The target is a DUF6471 domain-containing protein from Cellvibrionaceae. The site is mostly helical and draws on an N-terminal stretch, a central segment and the C-terminal end.

Target sequence: MSERYKDPVMQEVIRRTIRAAMVEENIGYRELSDRLAKAGVQQKESTLRTKISTGIMTSSLFLHLLHATKVRTLDMAALMMKYQNLSDEIMDD

Starting binder, a 90-residue minibinder: MSKKLEKIEKEVYKLVEEALKEEGGVPEEEIEAFKELMSELIEELKNMSIKEFIKYIKKIIKVYKKRGVPNQKKFAAGFEAALEVLEKNQ

A model of the two together, with the target as the first chain:
Amino acid sequence: MSERYKDPVMQEVIRRTIRAAMVEENIGYRELSDRLAKAGVQQKESTLRTKISTGIMTSSLFLHLLHATKVRTLDMAALMMKYQNLSDEIMDD
Amino acid sequence: MSKKLEKIEKEVYKLVEEALKEEGGVPEEEIEAFKELMSELIEELKNMSIKEFIKYIKKIIKVYKKRGVPNQKKFAAGFEAALEVLEKNQ
């Protein structure tokens, strides 16, 4: 079937993951855009601000962002814990 | 793209811009980027029902208003404008 799963809670986890990586690498959106461009991924600074702020992006862009921010590993157990905690908070309210 | 989908996309494009300009605090370049993102999202109506897409948009708004940072709360206005168009067309 062509229907695709959409998950705003996971999109928030994606946002937090990339933002944390940017803080750790101490870079902003301009440098991030420049790094992506060097890798052949053309994303304007304003587009990155919007895509990262919403967490709405392709999986390929997500992986390129992890690479551009020098993330070497993802702790999937920790990510799924964040997902579950946020999901519980949204559902409780 | 169907004519109905094109009509929805054009109406969303216009109303999202108006809503973000009225909200204030969103640079023009980011308004344009959000309009582009929203147009890409609307294409999902080729692959899912408008009813399920509306549920998705409502959940985005809920996340932003409850747990969002200030910039996300401003983008909620854009998603609310899109929601209005979508609900009119379901």

All structures and binding effects here came from computation rather than measurement. Residues belong to the binder unless marked as the target's.

## Mutant 1

E44V/Y56D/I60Y was predicted to impair binding severely, and the complex could not be modelled reliably. E44 had formed a salt bridge with target K6, Y56 had hydrogen-bonded to target Q11, and both Y56 and I60 had rested on target P8. Disturbing so much of one patch may have been too costly.

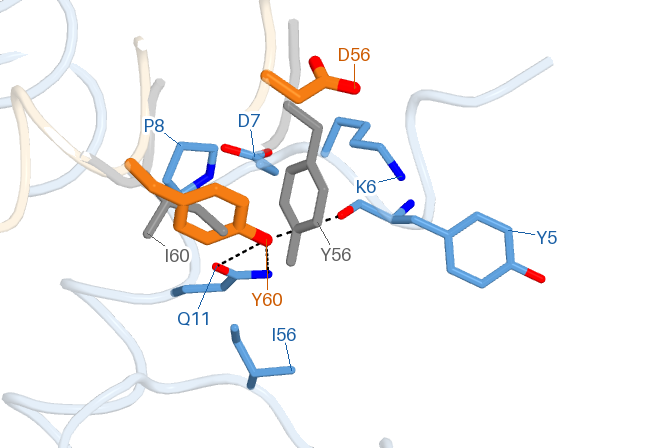
I60Y and Y56D near target K6, P8 and Q11, with old side chains gray, new ones orange and target residues blue. In every panel, a dashed line is a polar contact in that particular model; only those that persist from model to model count as bonds in the text.

## Mutant 2

Basically, A33G/F34E pushed predicted binding far downward. No dependable pose emerged. F34 had lain against target T50, with A33 just grazing it. Glycine tends to destabilize helices, and glutamate replaces a hydrophobic ring with a charge, so either could have hurt.

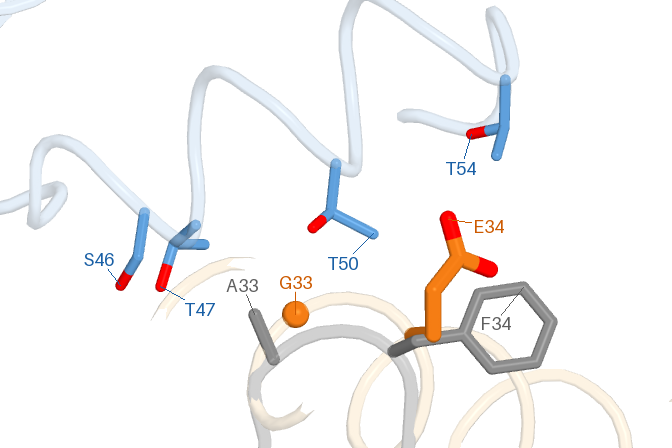
A33G and F34E laid onto the earlier pose, near target S46, T47, T50 and T54.

## Mutant 3

Versus the current lead, F34W/L37I/L41V was predicted to be a much weaker binder. The original trio in helix 2 had covered target T50, T54 and I56. The replacements stayed hydrophobic yet gave no convincing complex, which suggested that shape mattered here.

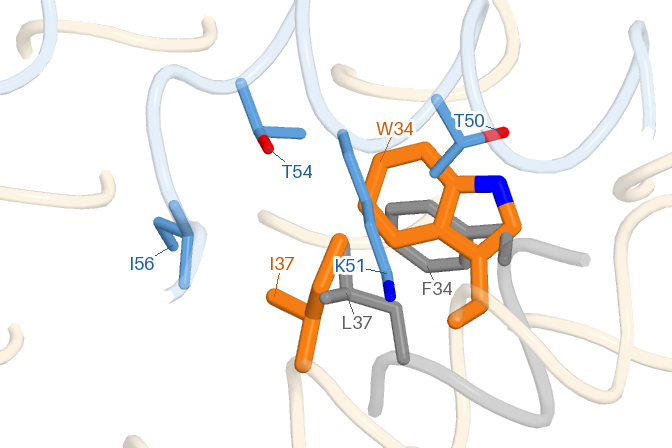
L37I and F34W beside target T50, T54 and I56.

## Mutant 4

The binder carrying E29V/S49G/I60L underperformed the current lead in predicted binding. V29 settled against target S46, and L60 kept the contact with target P8. However, position 49 lost its backbone hydrogen bond to target E3, and R67 left target L86. Those losses may have outweighed the gains.

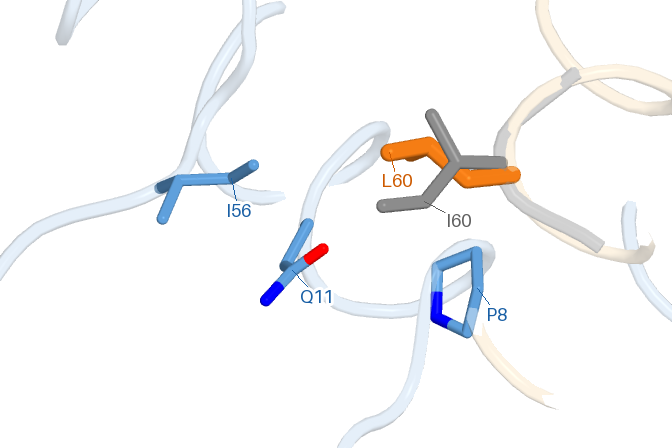
I60L beside target P8, Q11 and I56.

## Mutant 5

After Y56W/K59L, the binder showed a large predicted loss in affinity. Both original residues had contacted target P8. Tryptophan is bulkier and lacks tyrosine's hydroxyl, the likely partner of target Q11, but with the pose uncertain, neither substitution could be singled out.

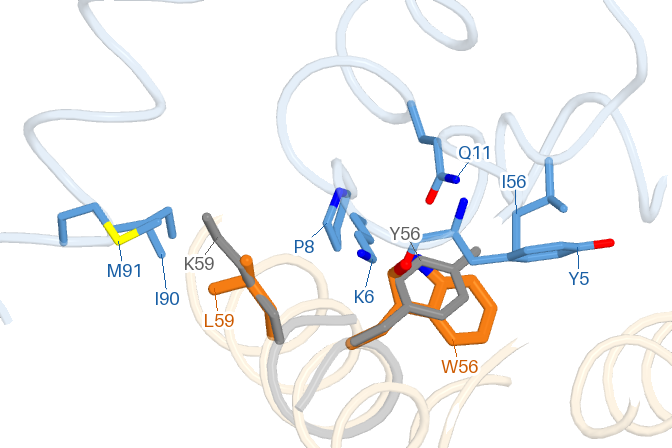
Y56W and K59L near target K6, P8 and Q11.

## Mutant 6

E44D/K59E was expected to weaken binding greatly. No trustworthy pose was found. D44 shortened the acid that had paired with target K6, while E59 reversed the charge beside target P8. Target D7 is next in the chain, so repulsion was one possibility.

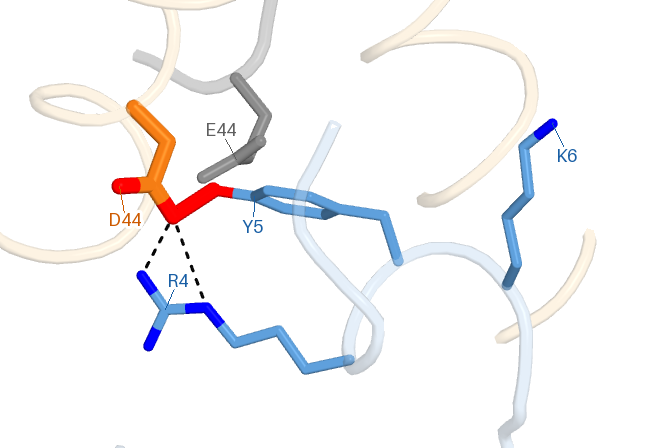
E44D near target R4, Y5 and K6.

## Mutant 7

K46E/Y64E/F79I sent predicted binding sharply down and left the pose unresolved. The old contacts explained little: K46 had no lasting ones, Y64 only brushed target S53 and T54, and F79 brushed target I56. The two rings may have supported the binder's own fold.

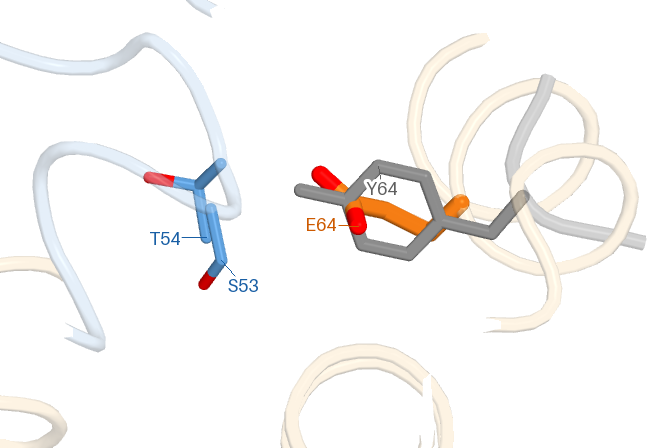
Y64E near target S53 and T54.

## Mutant 8

Against the current lead, E30D/F75Y was predicted to be the stronger binder, and it took over as lead. D30 kept the salt bridge to target R49, and Y75 stayed against target S53. Neighbouring E29 now bridged to that arginine too and leaned on target S46. Perhaps the shorter acid made room, though neither substitution was tried alone.

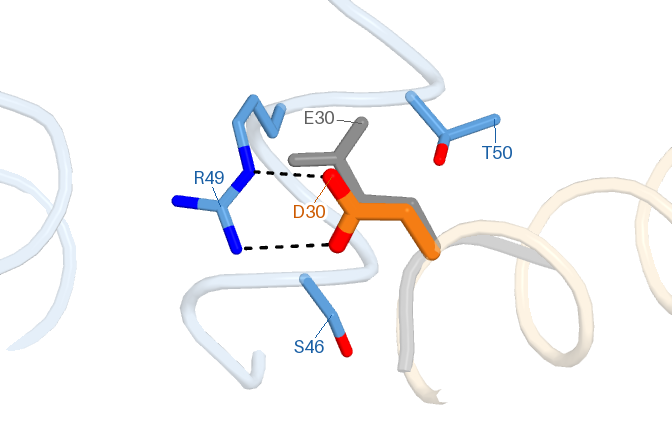
E30D beside target S46, R49 and T50.

## Mutant 9

With A33Q/K62I/R67W, the binder fell short of the current lead in modelled binding. Q33 added a hydrogen bond to target T47, and W67 spread over target L86, E89 and I90. But the R67 salt bridge to target E89 disappeared, as did the K62 hydrogen bond to the backbone of target I90. Extra surface apparently did not compensate.

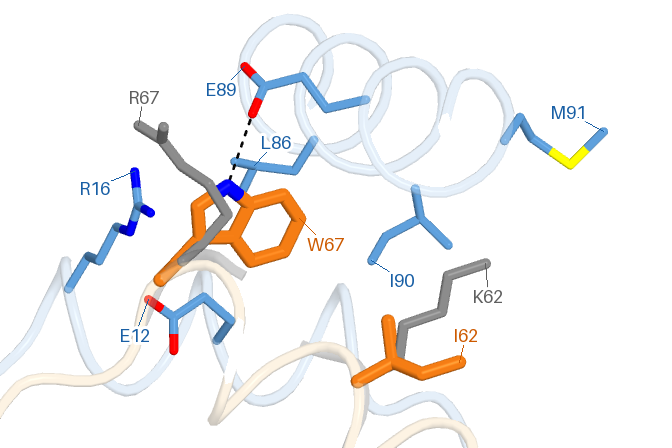
R67W and K62I near target L86, E89 and I90.

## Mutant 10

D30Y/R67D brought a steep drop in expected affinity. Y30 still hydrogen-bonded to target R49, but the salt bridges from both positions 29 and 30 were gone. D67 no longer engaged the target, giving up the bridge to target E89. Losing charge pairs in two separate patches was the likely cause.

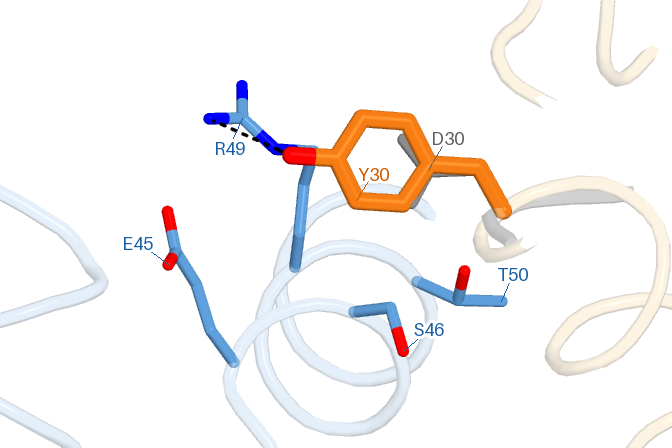
D30Y beside target S46, R49 and T50.

## Mutant 11

E44D/K59L was predicted to improve binding, and both substitutions were carried forward. D44 formed salt bridges with target R4 and K6, where E44 had reached only the lysine. L59 kept the contact with target P8, whose nonpolar ring suits leucine. Each substitution had appeared in a failed pair, which cast suspicion on the earlier partners, K59E and Y56W, although the lead had changed since.

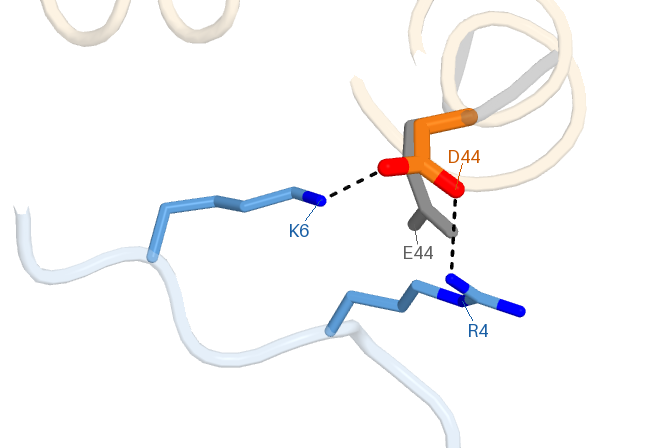
E44D beside target R4 and K6.

## Mutant 12

In short, L37S/D44Q drove predicted binding far lower, with no credible pose. L37 had spanned target T50, T54 and I56, a lot of surface for a small, polar serine to cover. Neutral Q44 could not reproduce the salt bridges to target R4 and K6.

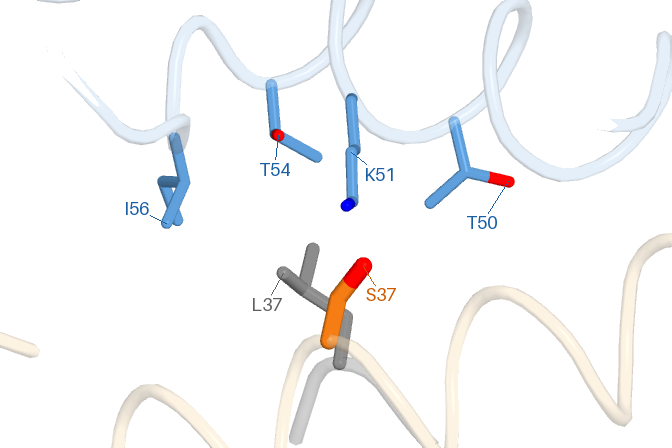
L37S near target T50, T54 and I56.

## Mutant 13

Compared with the current lead, L59I/K66L was modelled as the weaker binder. I59 still met target P8. K66 had hydrogen-bonded to the backbone of target E89 and lain along target I90, whereas L66 hardly reached that isoleucine. Leucine's lack of a side-chain donor was a plausible explanation.

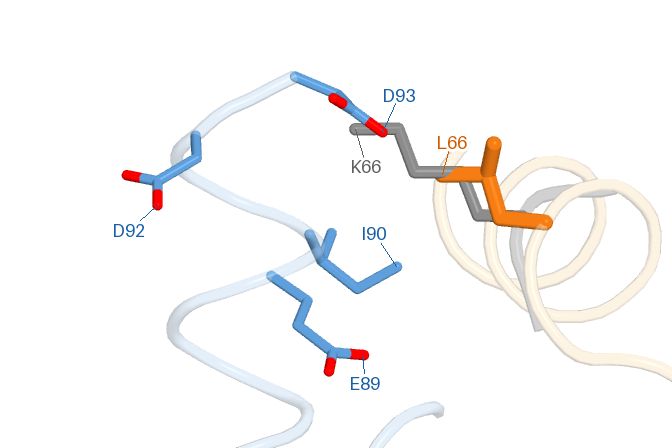
K66L near target E89, I90 and D93.

## Mutant 14

The K66E/Q72I binder trailed the current lead in computed binding. E66 lost the lysine's contacts and put a negative charge near target D93. I72 still touched target R15 but gave up glutamine's hydrogen bonds to target E12, R15 and the S53 backbone. Either change could have contributed.

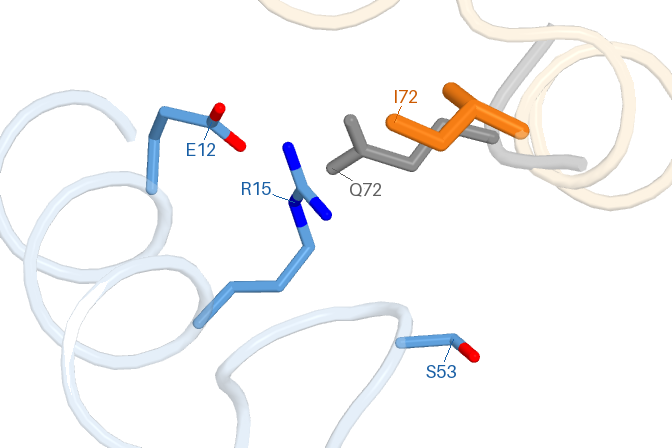
Q72I beside target E12, R15 and S53.

## Mutant 15

Following Y56N/L59F, predicted affinity fell a long way. F59 reached more of the target, touching its P8, V9 and I90. However, N56 only skimmed the surface, losing tyrosine's packing on target K6, P8 and Q11 and the hydrogen bond to that glutamine. This again pointed to Y56, though without isolating it.

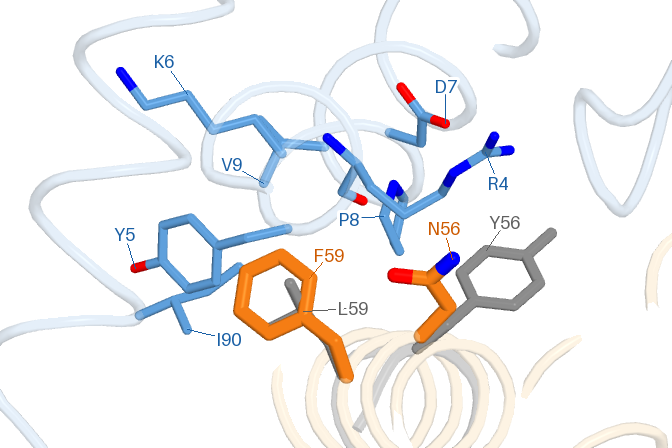
L59F and Y56N near target K6, P8, V9 and I90.

## Mutant 16

E9K/Y13K/V63I was predicted to strengthen binding and became the current lead. I63 added target V9 to valine's contacts with target P8, E12 and I90, and Y64 gained a hydrogen bond to the backbone of target T54. The extra carbon may have filled the site better. Positions 9 and 13 made no stable target contact before or after, but could have acted through charge or the fold.

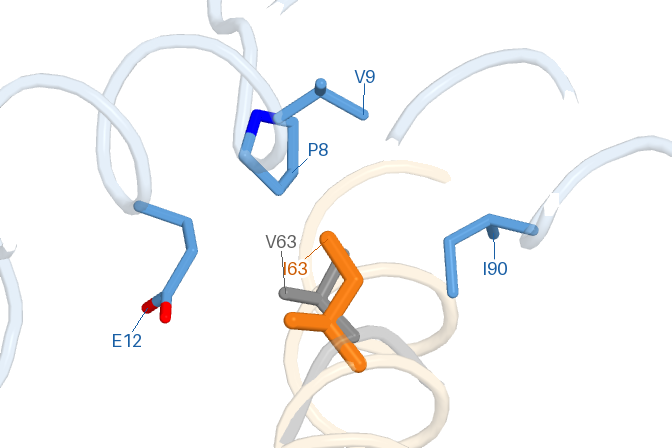
V63I among target P8, V9, E12 and I90.

## Mutant 17

Basically, E6K/Q72E pushed predicted binding downward. Binder position 6 had no persistent target contact either way. E72 lost all of glutamine's hydrogen bonds and only grazed target R15, despite the opposite charge. An amide can both donate and accept, which neither glutamate nor isoleucine can, and that may be why it suited this spot.

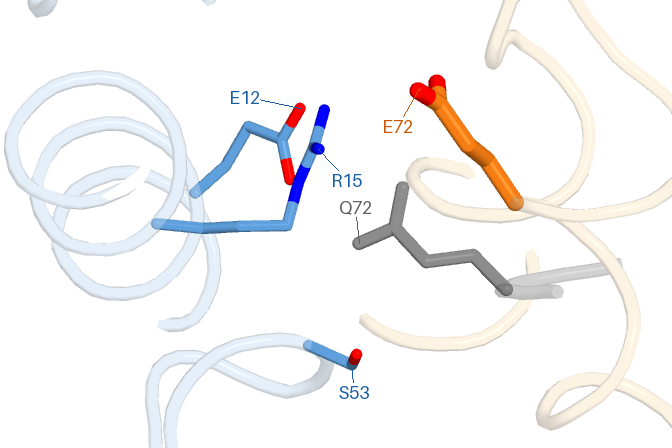
Q72E near target E12, R15 and S53.

## The resulting design

The best design overall was mutant 16, which combined E9K/Y13K/E30D/E44D/K59L/V63I/F75Y. It was predicted to bind far better than the starting binder, with a confidently modelled interface.

Final sequence: MSKKLEKIKKEVKKLVEEALKEEGGVPEEDIEAFKELMSELIEDLKNMSIKEFIKYIKLIIKIYKKRGVPNQKKYAAGFEAALEVLEKNQ

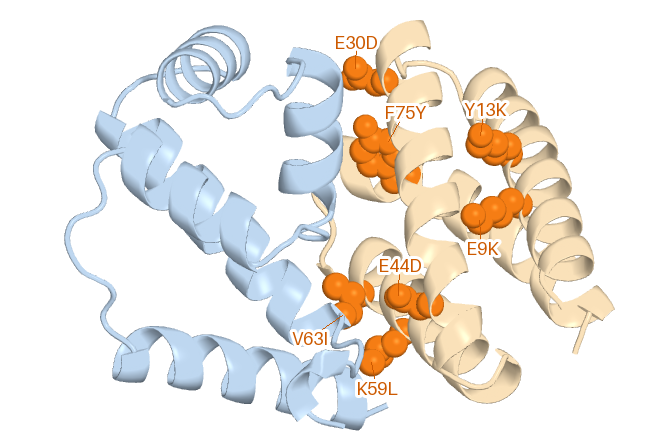
The final complex, with the target pale blue, the binder pale orange and side chains that differ from the start as orange spheres.

## What this target wants

Substitutions were always tested in groups, so single-position preferences are inferences. The predictions favored a closely fitted hydrophobic center. F34, L37 and L41 covered target T50, T54 and I56, while Y56, L59, I60 and I63 surrounded target P8. Tyrosine at 56 also supplied a hydrogen bond to target Q11.

Around that center, they favored complementary charges: acids at 29 and 30 for target R49, aspartate at 44 for target K6, and basic residues at 62, 66 and 67 for the C-terminal end around target E89 and D93. Glutamine was preferred at 72, linking target E12, R15 and S53, with Y75 resting on that serine.

The predictions argued against replacing Y56 or Q72, reshaping or adding polarity to the hydrophobic face of helix 2, and placing acids at 59, 66 or 67. Bulkier side chains that added contacts did not pay off when salt bridges or hydrogen bonds were lost along the way.